A nanobody against a Bacteroidia cupin barrel

How does a binder cover greasy side chains while also satisfying the charges and backbone polar groups right beside them? That was the problem posed by this site, made of strands and an N-terminal loop, on a Cupin 2 conserved barrel domain-containing protein from Bacteroidia. All the structures and binding effects we will see were computed, and none was measured.

Here is the target: MKGELNSKILVNRPDKQVVLTIIHKDTEIDSFQSDDSVTLFVVGGKLKLHTRKESIILKEGQLLKLHKKVNYSFTTWKETVFLLTIVNR

And here is the starting nanobody: QVQLQESGGGLVQAGGSLRLSCAASGRNFSDYDMGWFRQAPGKEREFVAAITGIPNLIKYVDSVKGRFTISRDNSKNTVYLEMNSLKPEDTAVYYCGANTIDYVHFTEPEGYDYWGQGTQVTVSS

The two are predicted to dock like this:
Amino acid sequence: MKGELNSKILVNRPDKQVVLTIIHKDTEIDSFQSDDSVTLFVVGGKLKLHTRKESIILKEGQLLKLHKKVNYSFTTWKETVFLLTIVNR
Amino acid sequence: QVQLQESGGGLVQAGGSLRLSCAASGRNFSDYDMGWFRQAPGKEREFVAAITGIPNLIKYVDSVKGRFTISRDNSKNTVYLEMNSLKPEDTAVYYCGANTIDYVHFTEPEGYDYWGQGTQVTVSS
Repeated sequence: MKGELNSKILVNRPDKQVVLTIIHKDTEIDSFQSDDSVTLFVVGGKLKLHTRKESIILKEGQLLKLHKKVNYSFTTWKETVFLLTIVNR
Repeated sequence: QVQLQESGGGLVQAGGSLRLSCAASGRNFSDYDMGWFRQAPGKEREFVAAITGIPNLIKYVDSVKGRFTISRDNSKNTVYLEMNSLKPEDTAVYYCGANTIDYVHFTEPEGYDYWGQGTQVTVSS
């Protein structure tokens, strides 16, 4: 098993964080869940997000608002870069 | 300058459960990527589970998926590994690692710059 993931916080404010994440090709992230409002924007590559009920593929330039408290897993086929905007209420 | 201390290891029958804890010292715990690794005698240290600082992205080695759960409590500077349905093959010293720098391998030991002393988990048949 092999994988590579890097994250960098670009904005870190009391009510808002913007995090850049890079995931290597052919990688599976098993779980992501947040109580906060999260928006995911794909900067490059292709990201599959799936829950127990559905899956969706986001390509470069596409954006999705994630449901609060829903567990998402991520899958990549090639190096994928995305931004997470996390808003704490 | 981070100190990590594992606890919760022990002897358990196959099919049993244990919860490991790793208490971290230092500031900015919420920013650290945290991982659990294990090492059986005569083998290399292998990845078990990891959780990033922010966002909290979680990854497991395939052999523990569905059985182990990693979590963190930033208010207590602690990461946990809940181990259920334990097997004799899970017997090892379990180490907690912290990554306090950017751009490292998430699942590789070289991606972690601080380590605890380890806690022994022994699963008998």

Numbering runs sequentially along each chain, without an antibody scheme. At the outset, the binder's CDR2 lay over a hydrophobic patch that included target L5, V19, I29, F32, F74 and L84. Binder I58, K59, Y60 and K65 made polar bonds along target E28 to S31, while CDR3 followed target E4 to N6. At each step a script made mutations in the incumbent, the best design so far.

Step 1. We began with N56M/L57T/V104L. In CDR2, N56 had grazed target S31 and F32, and L57 had nestled among target L5, I29, F32 and F74. In CDR3, V104 had hydrogen-bonded through its backbone to target N6. Under these mutations, predicted binding was much worse. No reliable pose emerged, but a smaller, polar threonine plausibly suited the greasy patch poorly.

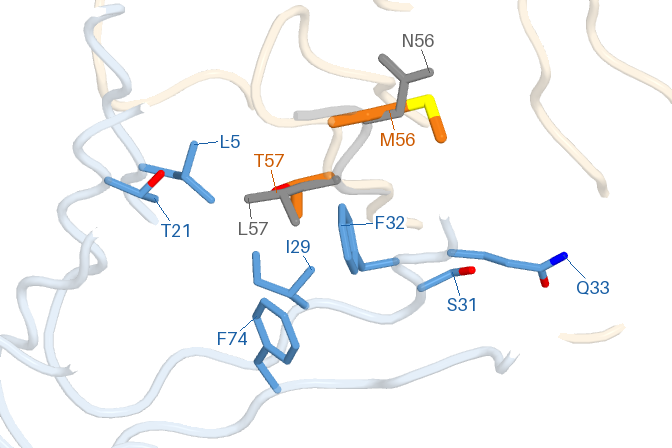
L57T and N56M, laid onto the earlier pose near target L5, I29, F32 and F74, with old side chains gray, new ones orange and target residues blue. Here and below, any dashes link polar atoms that lie close in one sampled model; a bond that most other predictions lack is treated as absent in the text.

Step 2. N56Y/L57E/V104A changed the same positions, with the same contacts at stake. Relative to the incumbent, it made the nanobody a far poorer predicted binder. Again the complex could not be placed with confidence. Burying glutamate among hydrophobic side chains is costly and was a likely cause, although the other mutations may have contributed.

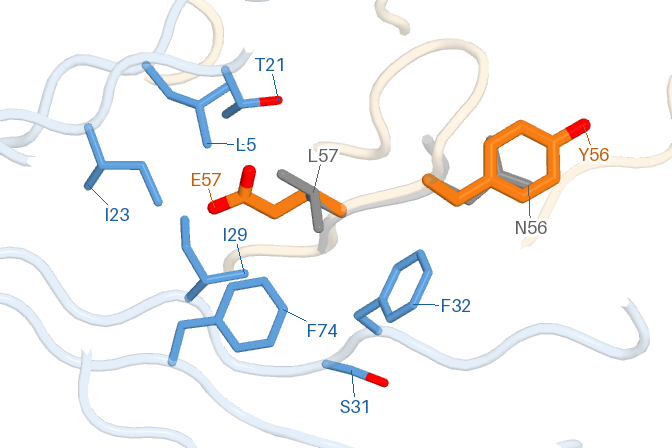
L57E and N56Y, laid onto the earlier pose near target L5, I29, F32 and F74.

Step 3. Next came D31F/Y103S/V104Y. D31, in CDR1, had brushed target I9, while Y103 had leaned on target N6 beside V104's backbone bond. The combination was predicted to roughly preserve affinity, and the incumbent stayed. F31 reached target I9 and N12, S103 only skimmed N6, and Y104 traded the bond for packing. Binder T52, F106 and T107 gained contacts at target L5 or E4, so gains may have offset losses.

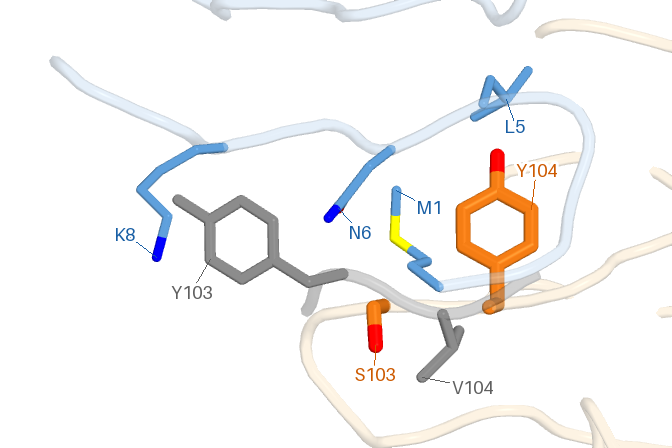
V104Y and Y103S, with target M1, L5, N6 and K8.

Step 4. D31T/N56G replaced two residues on the fringe, one near target I9, the other near target S31 and F32. The binder ended up binding better in the prediction, and this became the incumbent. T31 settled against I9, while G56 remained marginal. An uncharged, methyl-bearing threonine probably suited an isoleucine neighbor better than aspartate had, though neither mutation was tested alone.

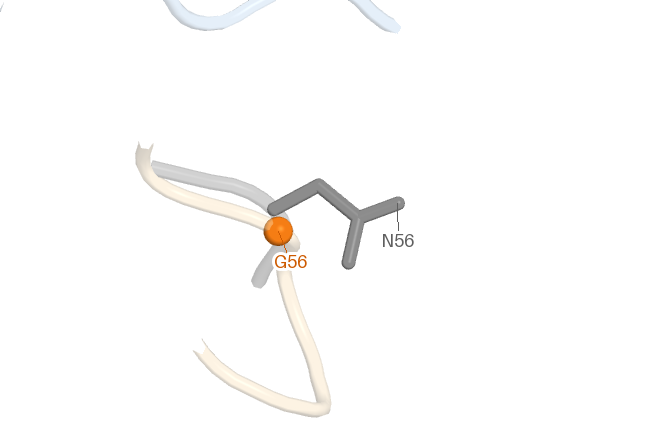
N56G, with no target residue close enough to be drawn.

Step 5. G56S/L57F/F106L altered the marginal glycine, the leucine in the hydrophobic patch, and a CDR3 ring resting on target L5. Per the model, it probably lowered affinity. F57 reached further, to target F82 and L84, and S56 stayed peripheral, but L106 scarcely met the target. Binder I54 lost target V19, and V104 lost its bond to target N6. The bulkier ring at 57 may have displaced its neighbors.

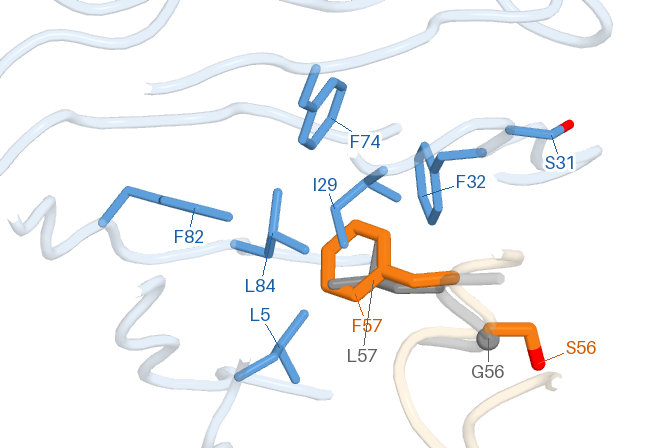
L57F and G56S, with target L5, I29, F32, F74, F82 and L84.

Step 6. Y103E/V104G/F106M concerned CDR3, where Y103 had lain against target N6 and K8, V104 had bonded to N6, and F106 had covered target L5. Under these mutations, modelled binding was worse. G104 kept the backbone bond and M106 still met L5, but E103 only brushed N6. Reduced packing or a floppier loop could have been responsible.

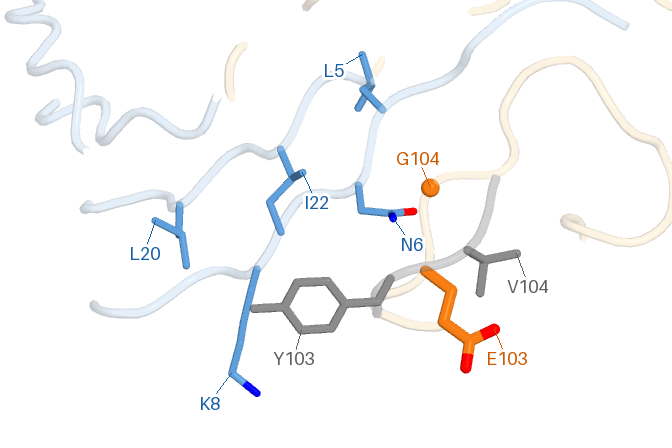
V104G and Y103E, with target L5, N6 and K8.

Step 7. L57A/E108S shortened the leucine in the patch and a CDR3 glutamate that had touched target K2. Relative to the incumbent, this gave a much poorer predicted binder. A57 hardly reached the patch, S108 found no lasting partner, and binder V104 lost its bond to target N6. Alanine likely left empty the space that leucine had filled.

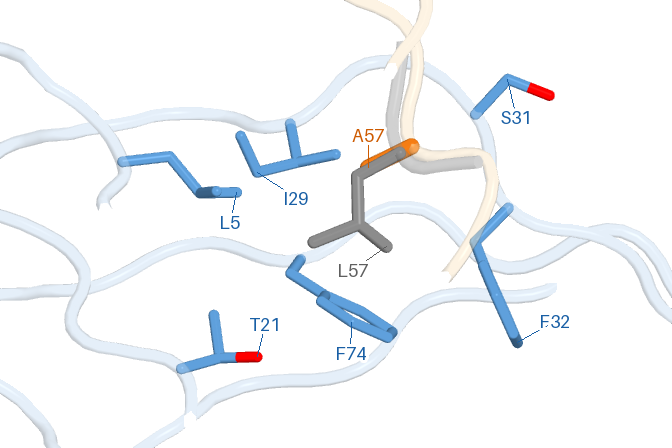
L57A, with target L5, I29, F32 and F74.

Step 8. Then came P55T/G56N/Y103S. P55 had rested on target F32 and L84, G56 had sat at the margin, and Y103 had touched target N6 and K8. Compared with the incumbent, the set was predicted to enhance affinity, and it was carried forward. T55 met target V19 and L84, and binder L57 also gained L84. The restored N56 stayed peripheral, and S103 lightly touched target N6 and S7. Replacing proline may have let CDR2 seat better, but the credit could not be divided.

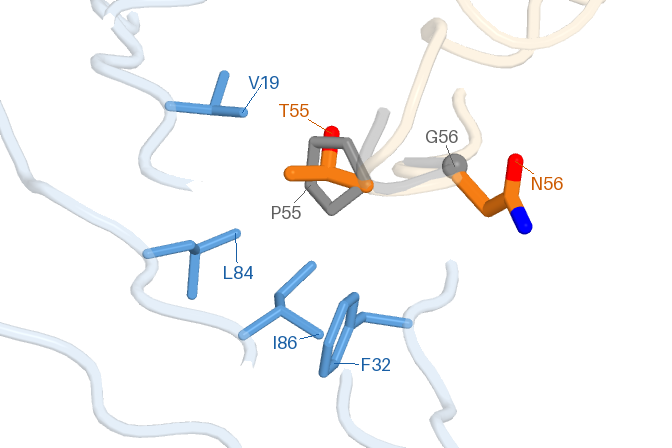
P55T and G56N, with target V19, F32, L84 and I86.

Step 9. I101G/E108K/E110S lay wholly in CDR3. I101 and E110 had made no persistent contact, and E108 had lain against target K2. This binder ended up binding better in the model and became the incumbent. K108 formed a salt bridge with target E4, G101 and S110 stayed clear, and binder H105 lost target G3. A positive charge beside E4 was the natural explanation, though the other mutations might have relaxed the loop.

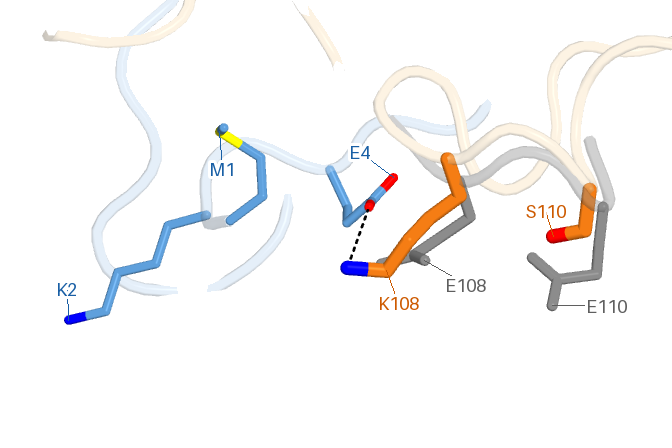
E108K and E110S, with target M1, K2 and E4.

Step 10. We moved to I58S/T107H/K108N. I58 had paired its backbone with target D30 and S31, T107 had hydrogen-bonded to target E4, and K108 had bridged to E4. Per the model, affinity probably fell. S58 kept the pairing, H107 kept a bond to E4, and CDR3 gained backbone bonds to target L5 and S7. However, N108 disengaged, binder K65 lost its bridge to target E28, and binder L57 lost target L84. Those losses apparently outweighed the gains.

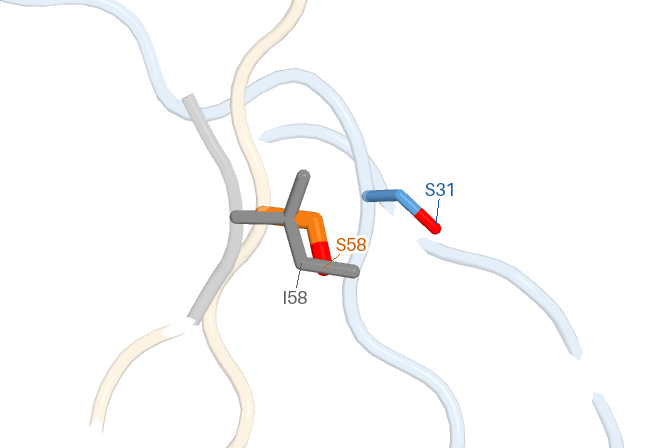
I58S, with target S31.

Step 11. K59L/F106W replaced a CDR2 lysine bonded to the backbone of target E28, and the phenylalanine that covered target L5 and bonded through its backbone to target E4. Under this pair, predicted binding was worse. L59 touched target G3, W106 bonded to G3 while keeping L5, and binder D62 gained a salt bridge with target K2. These seemingly did not repay the lost bonds to E28 and E4.

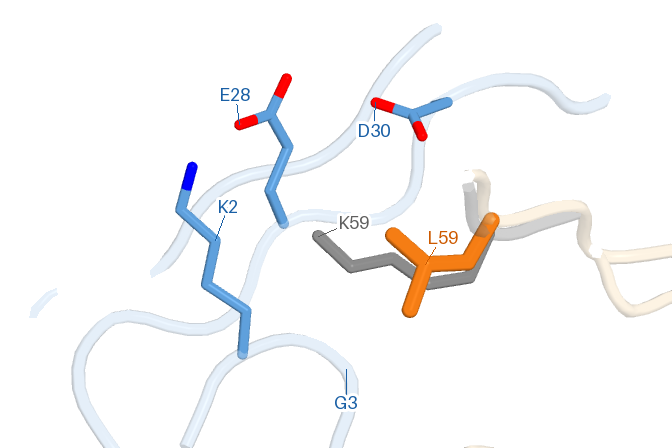
K59L, with target K2, G3, E28 and D30.

Step 12. In T31D/L57P/F106I, the outgoing T31 had touched target I9, L57 had contacted target I29, F32, F74 and L84, and F106 had held target E4 and L5. Relative to the incumbent, the result was a far poorer predicted binder. No trustworthy pose remained. Proline could have both emptied the patch and distorted the backbone next to binder I58's strand pairing.

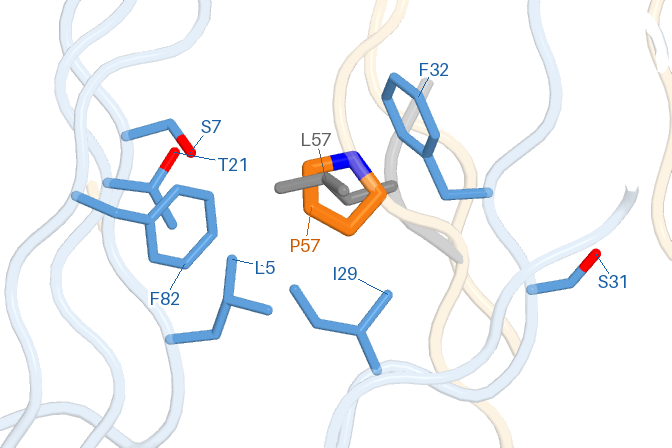
L57P, with target L5, I29, F32 and F82.

Step 13. L57A/D102E/S103Y changed that leucine and two CDR3 residues. D102 had formed a salt bridge with target K8, and S103 had by now fitted against target N6 and S7, bonding to S7 through backbone and side chain. The set was predicted to reduce affinity sharply. A57 retained only target I29, E102 kept the bridge, and Y103 lost the S7 bonds. Both the underfilled patch and the broken pairing probably mattered.

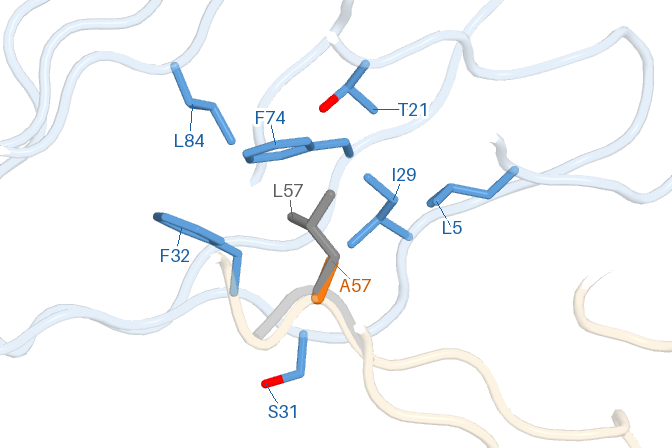
L57A, with target I29, F32, F74 and L84.

Step 14. T52I/T55E/I58G lay wholly in CDR2. T52 had touched target L5, T55 had met target V19 and L84, and I58 had paired with target D30 and S31. The binder ended up binding much worse in the prediction. With no dependable pose, we could only suspect the charge placed beside V19 and L84, or glycine loosening the paired strand.

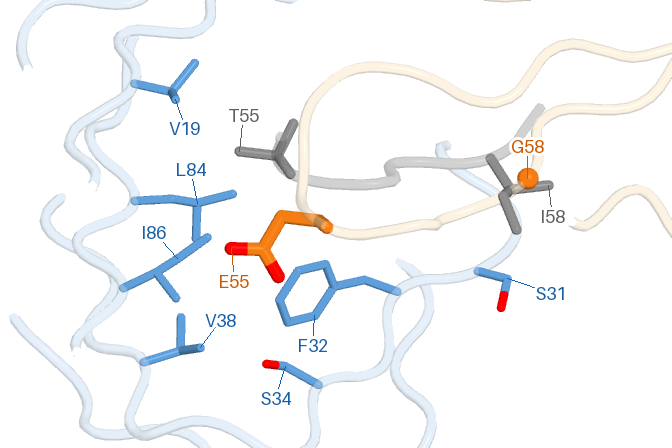
T55E and I58G, laid onto the earlier pose near target V19, S31, F32 and L84.

Step 15. T55S/N56D/F106L changed the threonine against target V19 and L84, its peripheral neighbor, and the phenylalanine at target E4 and L5. Per the model, it probably left affinity about the same, so the incumbent stayed. S55 kept V19, D56 remained marginal, L106 kept L5, and binder L57 exchanged target F74 for T21. Retaining the main hydrophobic contacts seemed sufficient, suggesting that F106L alone did not explain step 5.

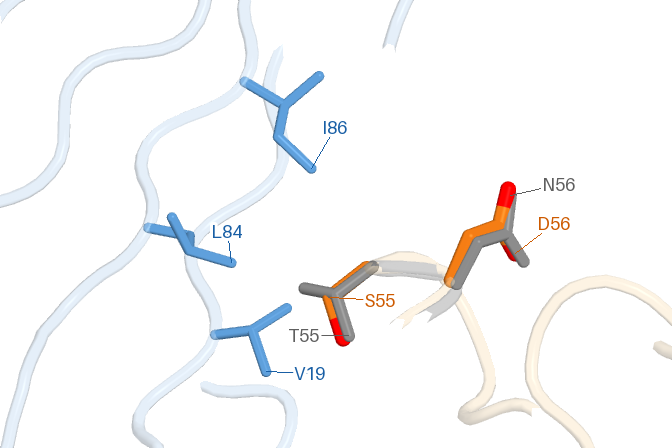
T55S and N56D, with target V19, L84 and I86.

Step 16. D102T/T107N replaced the aspartate bridging to target K8 and the threonine whose backbone and side chain bonded to target E4. Under this pair, computed binding was worse. T102 still touched K8 but could not pair charges, and N107 kept only the side-chain bond. Either loss could have loosened CDR3.

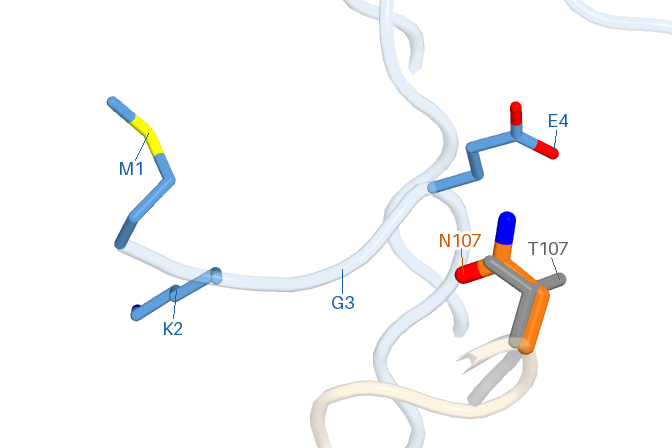
T107N, with target M1, K2, G3 and E4.

Step 17. In I54N/I58T/D102E, the outgoing I54 had lain against target I9, Q17 and V19, I58 had paired with target D30 and S31, and D102 had bridged to target K8. Relative to the incumbent, this made a much poorer predicted binder. No pose was convincing. Since E102 had kept its bridge in step 13, a polar asparagine replacing I54 was the likelier suspect, though unproven.

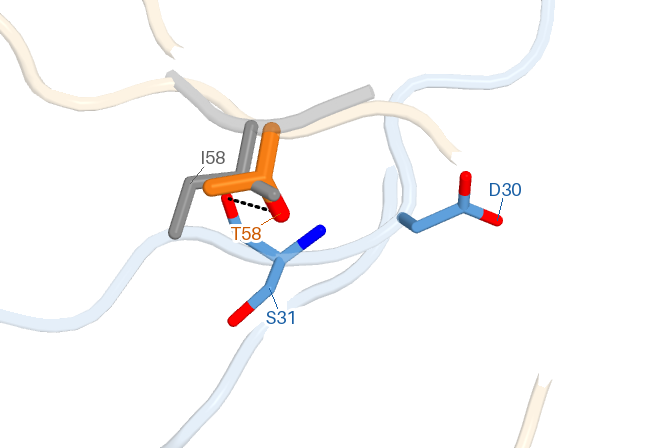
I58T, with target D30 and S31.

The best design overall came from step 9. It carried D31T/P55T/I101G/Y103S/E108K/E110S, had a confidently modelled interface, and was predicted to bind far better than the start.

Here is its sequence: QVQLQESGGGLVQAGGSLRLSCAASGRNFSTYDMGWFRQAPGKEREFVAAITGITNLIKYVDSVKGRFTISRDNSKNTVYLEMNSLKPEDTAVYYCGANTGDSVHFTKPSGYDYWGQGTQVTVSS

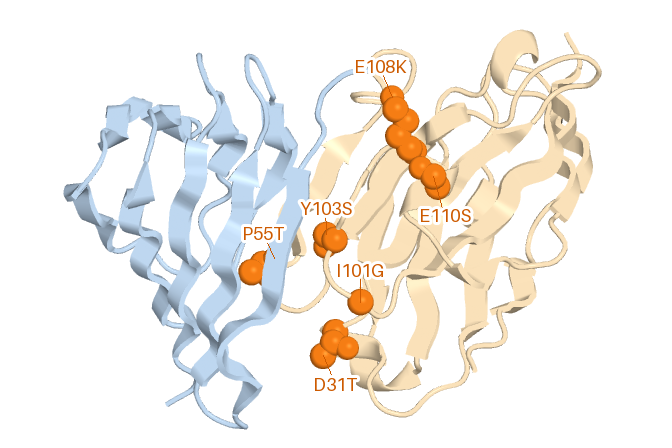
The whole final complex, with the target pale blue, the binder pale orange and side chains that differ from the start as orange spheres.

So what did this target want? With the caveat that mutations always came in groups, the predictions favored a hydrophobic center: leucine at binder 57 against target I29, F32, F74 and L84, isoleucine at 54 near target I9 and V19, and a small uncharged residue at 55. Threonine at 31 suited target I9, and phenylalanine or leucine at 106 covered target L5.

Around that center they favored polar partners. Binder I58, K59, Y60 and K65 held target E28 to S31, while CDR3 offered aspartate at 102 for target K8, serine at 103 for target S7, and threonine at 107 and lysine at 108 for target E4. They disfavored designs that shrank, enlarged or polarized residue 57, put a charge at 55, or gave up those salt bridges, even when new contacts appeared elsewhere.